A binder for this site on a type II toxin-antitoxin system RelE/ParE family toxin, from Eubacteriales, faces a mixed chemical problem. The largely helical surface sets charged arginines and glutamates among hydrophobic leucines, isoleucine and valine, so covering the greasy parts means accommodating the charges beside them. All structures and binding outcomes described here were computed, not measured.

Target sequence: MKLRYTPEARADVREMLEYIRETLKNPLAANRIAARLLESCSRLKDQPLMGATLAEKVGRETDLRYLISGKHIVFYRVEDDAVSVIRILDGRTNYMRVLFHEQN

Starting binder, an 88-residue minibinder: MNPILAELVSQGKIQLPFLRDFFDDPEVPEEEVEEILSIYLDFLNIFKKQLKKNAKPNNPEDLEALKLYDQFVKDAKELAKKYFERRR

Folding the sequences together gives this model.
């Protein structure tokens, strides 16, 4: 299957990479974290169902799946001809608000 | 092989396919391709500096790892070139 990133997911990746480049003292260790996450996303091309279903986790209707990589959660959808990465969010934040545009 | 060099080679093999996925998508704007390429080349420069600090002079495996980084830079620029050629 093809692997695609939504505009928002591409921004999430850029922010993660820029944060790593600019703020961490050990860029080699920081880049290893980014590489592990990106490698997990790349595996979705061959294993689109490797993540868990989000509906079961949150008790809501959604077709999203998720992967956990360290402190980040990759939210993705399996589509007819592609796997689409929707967001890459810090799992310690209120990612449900960001992901579903919920009011506080 | 030096464990640091082995790790750096592994990272290059992982990150380059990631760039392909971005650059193969025609909906990705030219501006974003330029930004991602710049970030990736900055990381390669940092890793090459670490390679030079840890490589032993005249060690064939260490010298080959340095050549691989030159190849990674070429490959990343070639991916971007293919993206821009599709836009013309």
């Amino acid at each position: 299957m093809k692997l695609r990133y939504t505009p928002e997911a591409r921004a999430d990746v850029r922010e993660m990479l820029e944060y790593i480049r600019e703020t961490l003292k050990n860029p080699l260790a920081a880049n290893r974290i980014a590489a592990r996450l990106l490698e997990s996303c790349s595996r979705l091309k061959d294993q689109p169902l490797m993540g868990a279903t989000l509906a079961e986790k949150v008790g809501r209707e959604t077709d999203l799946r998720y992967l956990i990589s360290g402190k980040h959660i990759v939210f993705y959808r399996v589509e007819d001809d592609a796997v689409s990465v929707i967001r890459i969010l810090d799992g310690r934040t209120n990612y449900m608000r960001v992901l579903f545009h919920e009011q506080n | 092989m030096n464990p640091i060099l082995a790790e750096l080679v592994s990272q290059g093999k992982i990150q380059l396919p990631f760039l392909r996925d971005f650059f193969d998508d025609p909906e990705v704007p030219e501006e974003e391709v330029e930004e991602i390429l710049s970030i990736y080349l900055d990381f390669l420069n940092i890793f090459k500096k670490q390679l030079k600090k840890n490589a032993k002079p005249n060690n064939p495996e260490d010298l080959e790892a340095l050549k691989l980084y030159d190849q990674f830079v070429k490959d990343a620029k070639e991916l971007a070139k293919k993206y821009f050629e599709r836009r013309r």

The binder met the target through its first two helices and the loop between them. Every substitution below was made in the binder, on the running best, and was judged against that design.

## Round 1

Glutamate in place of Asp21, aspartate in place of Glu35 and asparagine in place of Phe47 were predicted to impair binding. The original acids had paired with target Lys45 and Arg14, respectively, while Phe47 lay against target Leu28 and Asn31. The variant could not be placed reliably, so altered acid reach and the lost ring both remained possible causes.

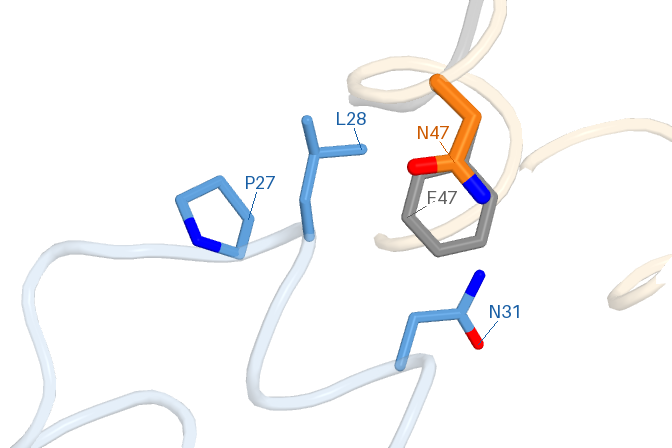
Asparagine (orange) in place of Phe47 (gray), with target Pro27, Leu28 and Asn31 (blue). Dashes in these pictures mark polar contacts in a single prediction; some don't hold up in repeat predictions, and the text doesn't count them.

## Round 2

With lysine in place of Glu7, valine in place of Phe18 and asparagine in place of Asp25, the design was expected to be a weaker binder. No dependable binding arrangement emerged. Lysine may have repelled target Arg32, formerly Glu7's salt-bridge partner, and valine was probably too small to span target Tyr5, Val13 and Leu38 as the ring had.

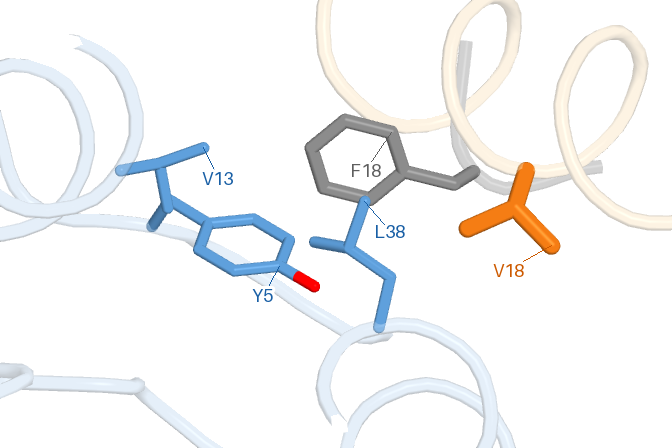
Valine in place of Phe18, with target Tyr5, Val13 and Leu38.

## Round 3

Tyrosine in place of Asp21, glutamine in place of Val28 and tryptophan in place of Glu32 were predicted to weaken binding. The binder shifted: Tyr21 rested on target Ser42, Gln28 hydrogen-bonded to the backbone of target Leu3, and Trp32 covered target Arg10 and Val13. These contacts apparently did not repay the lost salt bridges to target Lys45, Arg10 and Arg14.

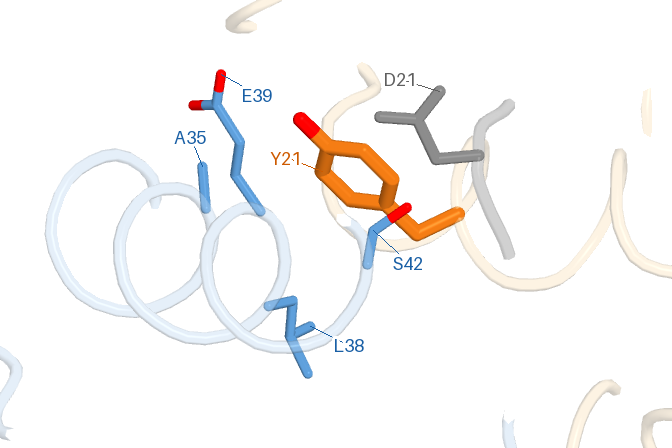
Tyrosine in place of Asp21, with target Ala35, Leu38, Glu39 and Ser42, the old binder overlaid on the new pose.

## Round 4

Weaker binding was predicted for valine in place of Gln15 with glutamine in place of Glu32. The complex was too uncertain to interpret. Valine could not reproduce Gln15's hydrogen bond to target Asn31, and Gln32 lacked the charge that had engaged target Arg10 and Arg14.

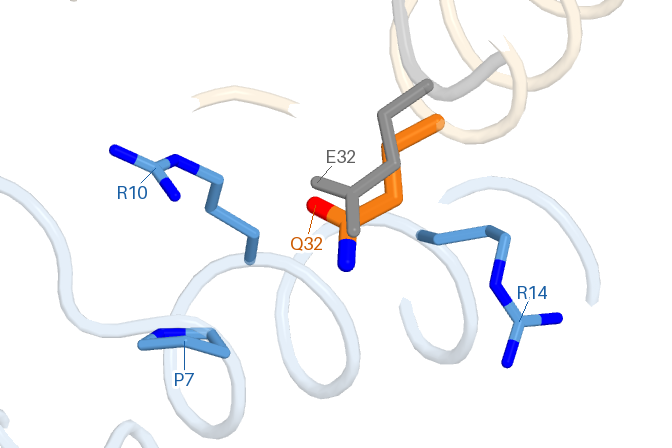
Glutamine in place of Glu32, with target Pro7, Arg10 and Arg14.

## Round 5

Glutamate in place of Asp42 and leucine in place of Phe47 were predicted to impair binding. Both kept their partners, target Arg21 for the acid and target Leu28 and Asn31 for the leucine. However, binder Glu35, Ile39 and Phe43 lost packing against target Arg14, Glu18 and Ile20, respectively, suggesting a looser fit along the second helix.

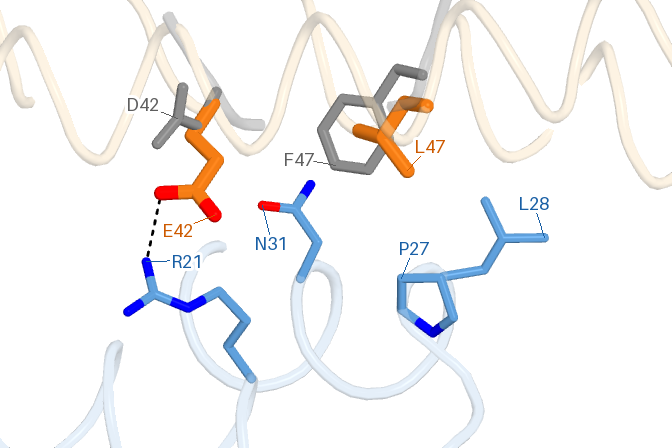
Leucine in place of Phe47 and glutamate in place of Asp42, with target Arg21, Pro27, Leu28 and Asn31.

## Round 6

Serine in place of Gln15, isoleucine in place of Phe22 and aspartate in place of Glu27 left predicted binding essentially unchanged. Ser15 lost the hydrogen bond to target Asn31, Ile22 kept target Arg10 but not Tyr5, and binder position 27 stayed peripheral. Either the changes mattered little or their effects cancelled, and none was kept.

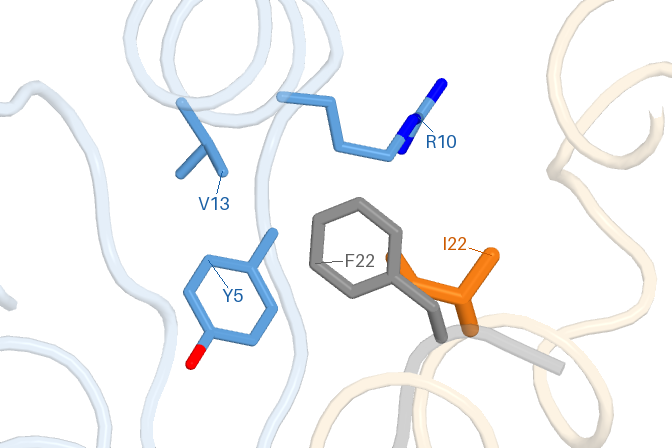
Isoleucine in place of Phe22, with target Tyr5, Arg10 and Val13.

## Round 7

A variant with phenylalanine in place of Leu5, alanine in place of Ile46 and methionine in place of Tyr69 was expected to be a weaker binder. It had no trustworthy placement on the target. Ile46 had only grazed target Pro27 and the other two had made no lasting contact, so the interface offered little explanation.

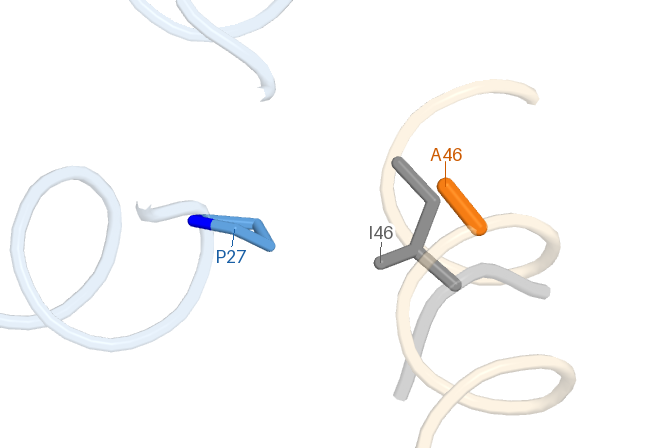
Alanine in place of Ile46, with target Pro27.

## Round 8

Alanine in place of Glu32 and valine in place of Ile46 were predicted to weaken binding severely. The modelled complex was again unreliable. Valine only trimmed a marginal side chain, whereas alanine removed the acid bridging target Arg10 and Arg14, making that the likelier, though unproven, cause.

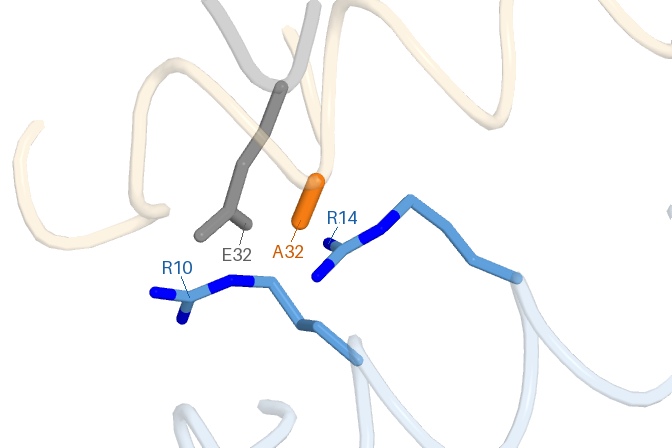
Alanine in place of Glu32, overlaid on the earlier pose, with target Arg10 and Arg14.

## Round 9

Phenylalanine in place of Ile36, isoleucine in place of Phe43 and methionine in place of Leu44 were predicted to improve binding. Ile36 had reached only target Arg14, but Phe36 also covered Arg10 and Leu17, plausibly because a flat ring suits the hydrocarbon stems of arginines. Ile43 retained target Leu17, Ile20 and Arg21, and Met44 made no steady contact. Credit could not be divided, and all three entered the running best.

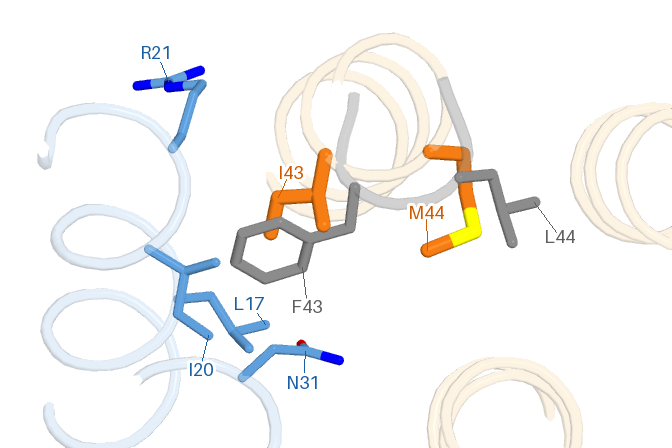
Isoleucine in place of Phe43 and methionine in place of Leu44, with target Leu17, Ile20, Arg21 and Asn31.

## Round 10

Isoleucine in place of Phe22, alone this time, was predicted to strengthen binding. It stayed against target Arg10 but gave up Tyr5, while binder Ile39 lost touch with target Arg14, so the contacts did not explain the gain. In round 6, its companions or the different background may have hidden the benefit. Ile22 was carried forward.

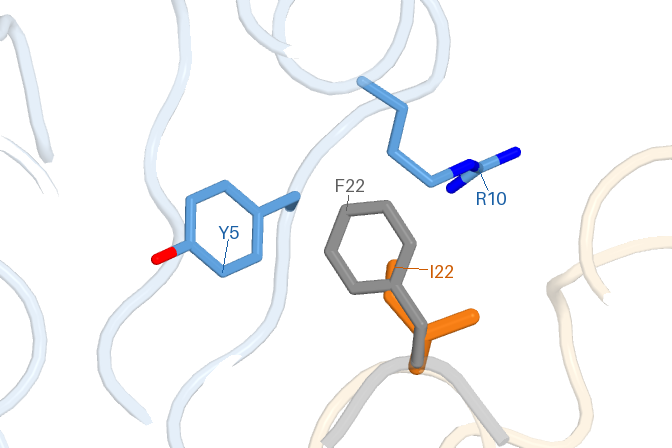
Isoleucine in place of Phe22, with target Tyr5 and Arg10.

## Round 11

Glutamate in place of Val28 and glutamine in place of Phe47 gave what was expected to be a weaker binder. Binder Glu28 and Asp25 formed salt bridges with target Arg10, but Glu32 and Phe36 lost that arginine, and binder Asp21 lost target Lys45. Gln47 touched target Leu28 instead of Pro27 and Asn31. The added acid seemed to displace existing interactions.

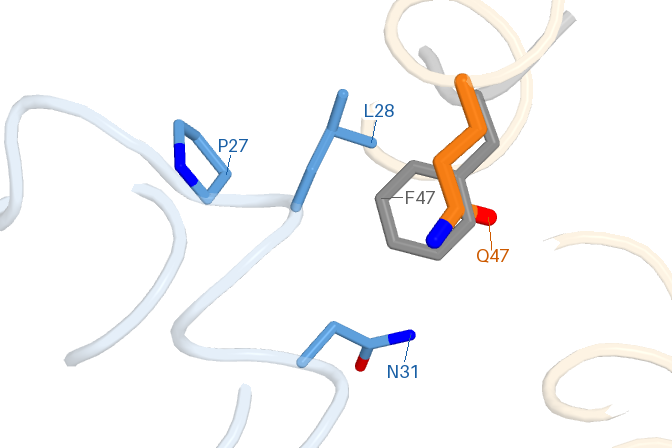
Glutamine in place of Phe47, with target Pro27, Leu28 and Asn31.

## Round 12

Stronger binding was predicted with lysine in place of Ile46 and methionine in place of Gln50. Ile46 had lain against target Arg21 and Pro27; Lys46 kept Pro27 and hydrogen-bonded to the backbone of target Ile20, Arg21 and Thr23. Carbonyls exposed at a helix end are natural partners for an ammonium group. Met50 added hydrophobic contact with target Leu28, where Gln50 had merely brushed Pro27, and binder Ile22 reached target Tyr5. Either substitution could have contributed, and both joined the running best.

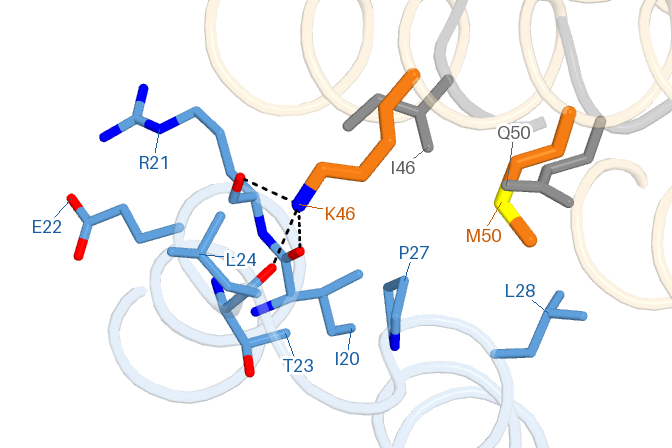
Lysine in place of Ile46 and methionine in place of Gln50, with target Ile20, Arg21, Thr23, Pro27 and Leu28.

## Round 13

Glutamate in place of Ile4, aspartate in place of Ser38 and alanine in place of Asp62 made no appreciable difference to predicted binding. Only Ile4 had even skimmed the target, at Leu28, and none of the replacements made steady contact. The running best stood.

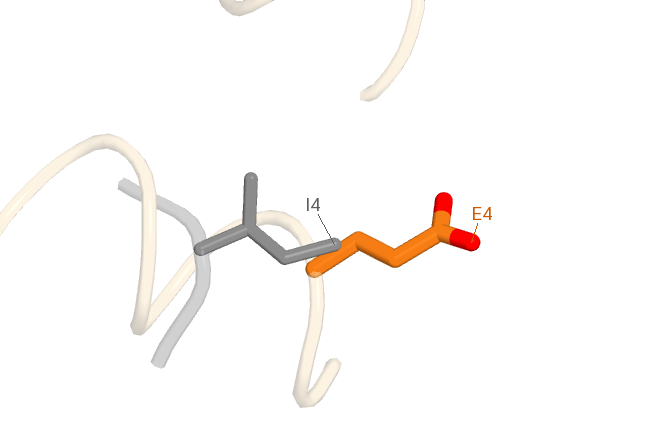
Glutamate in place of Ile4, the old binder overlaid on the new pose, with no target residue near enough to draw.

## Round 14

Leucine in place of Asp25 and proline in place of Asp42 were predicted to impair binding greatly. No credible complex resulted. Asp25 had scarcely met target Arg4, but Asp42 had paired with target Arg21. Proline removed that charge and, lacking a backbone amide hydrogen, may also have disrupted the second helix.

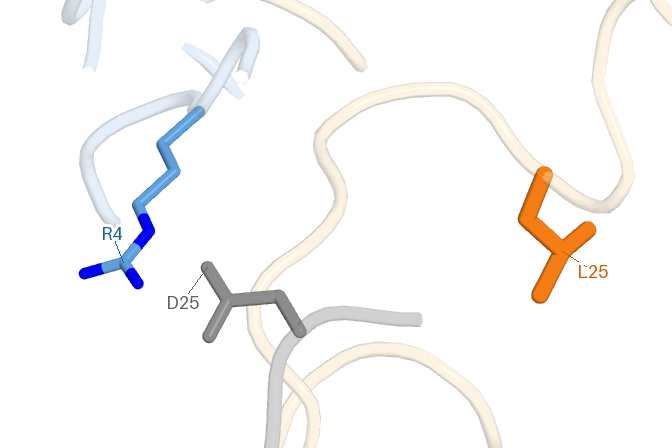
Leucine in place of Asp25, overlaid on the earlier pose, with target Arg4.

## Round 15

Glutamate in place of Tyr40 was predicted to weaken binding. Tyr40 had made no steady target contact, whereas Glu40 touched target Leu17, and binder Ile22 lost target Tyr5. A charge beside leucine may have been costly, or the tyrosine may have supported the binder's own fold.

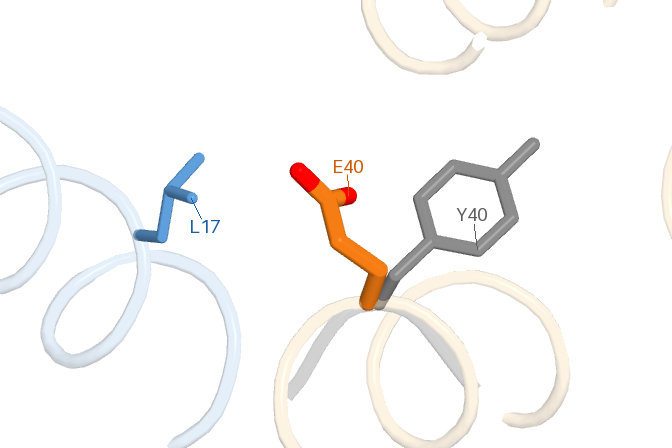
Glutamate in place of Tyr40, with target Leu17.

## Round 16

With only glutamate in place of Asp42, the design was expected to be a weaker binder. The salt bridge to target Arg21 survived, but binder Ile39 lost target Glu18, as in round 5. The extra methylene probably spoiled the local fit despite preserving the charge.

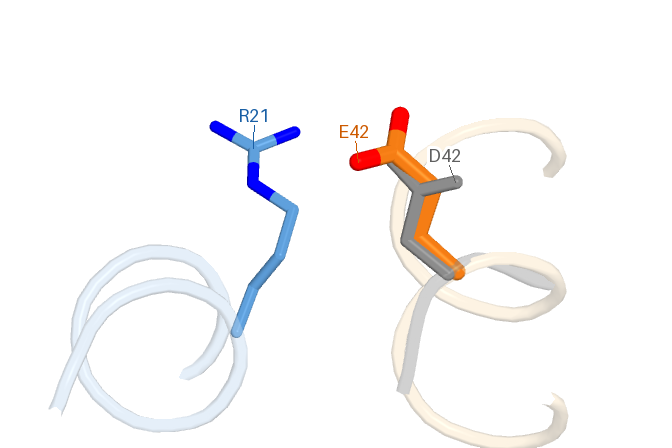
Glutamate in place of Asp42, with target Arg21.

## Round 17

Alanine in place of Gln15 and glutamine in place of Arg88 were predicted to impair binding. Binder position 88 had no stable contact either way, while Ala15 forfeited the hydrogen bond to target Asn31. That loss was the likelier cause, although round 6 had shed the same bond without a net penalty, perhaps offset by Ile22.

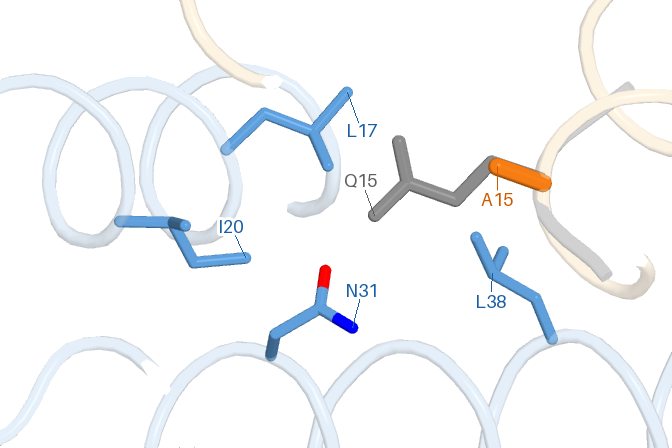
Alanine in place of Gln15, with target Leu17, Ile20, Asn31 and Leu38.

## Round 18

Asparagine in place of Asp21 and arginine in place of Lys46 were predicted to weaken binding. Arg46 reproduced lysine's contacts, while Asn21 exchanged the salt bridge to target Lys45 for a backbone hydrogen bond to target Leu3 and packing on Tyr5. The lost charge pair was a plausible cause, though arginine's bulk could not be excluded.

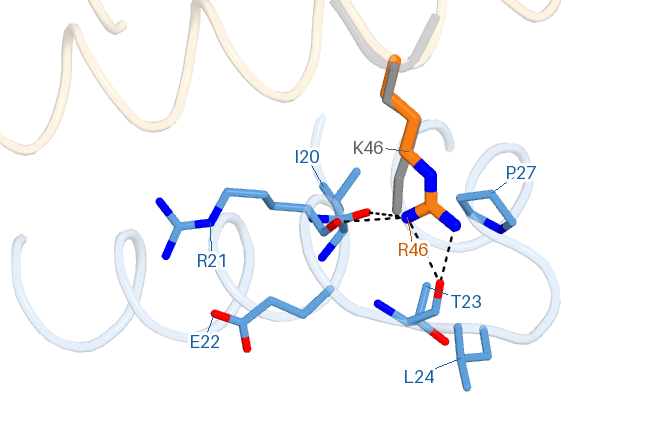
Arginine in place of Lys46, with target Ile20, Arg21, Thr23 and Pro27.

## What this target wants from a binder

The overall best came from round 12 and carried Ile22, Phe36, Ile43, Met44, Lys46 and Met50. It had a confidently modelled interface and was expected to be a much stronger binder than the starting design.

Final binder: MNPILAELVSQGKIQLPFLRDIFDDPEVPEEEVEEFLSIYLDIMNKFKKMLKKNAKPNNPEDLEALKLYDQFVKDAKELAKKYFERRR

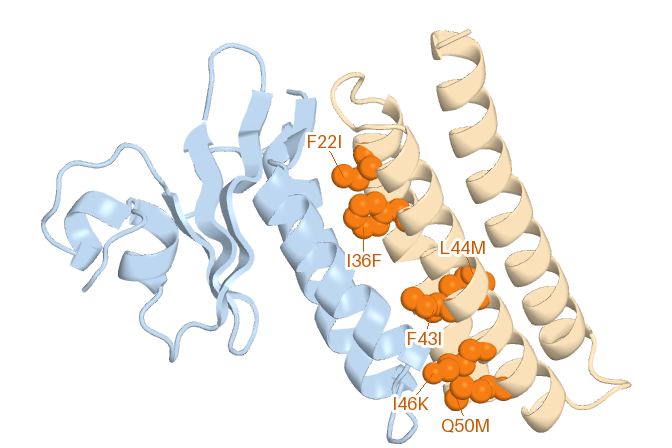
The final complex, with the target pale blue, the binder pale orange and side chains that differ from the start as orange spheres.

The predictions favored hydrophobic packing flanked by well-placed acids. Binder Phe18 covered target Tyr5, Val13 and Leu38, while binder Ile22, Phe36, Ile39 and Ile43 lined target Arg10, Arg14, Leu17 and Ile20. Binder Phe47 and Met50 covered the patch around target Leu28. Binder Glu7, Asp21, Glu32, Glu35 and Asp42 paired with target Arg32, Lys45, Arg10, Arg14 and Arg21, respectively. Binder Gln11 and Gln15 hydrogen-bonded to target Asn31, and binder Lys46 to the backbone at the end of a target helix.

The predictions disfavored neutralizing those acids, shrinking Phe18 or Phe47, and putting proline in the second helix, although this evidence came from combined substitutions. Single substitutions gave the firmest guidance: isoleucine over phenylalanine at binder position 22, tyrosine over glutamate at 40, and the shorter acid, aspartate, at 42.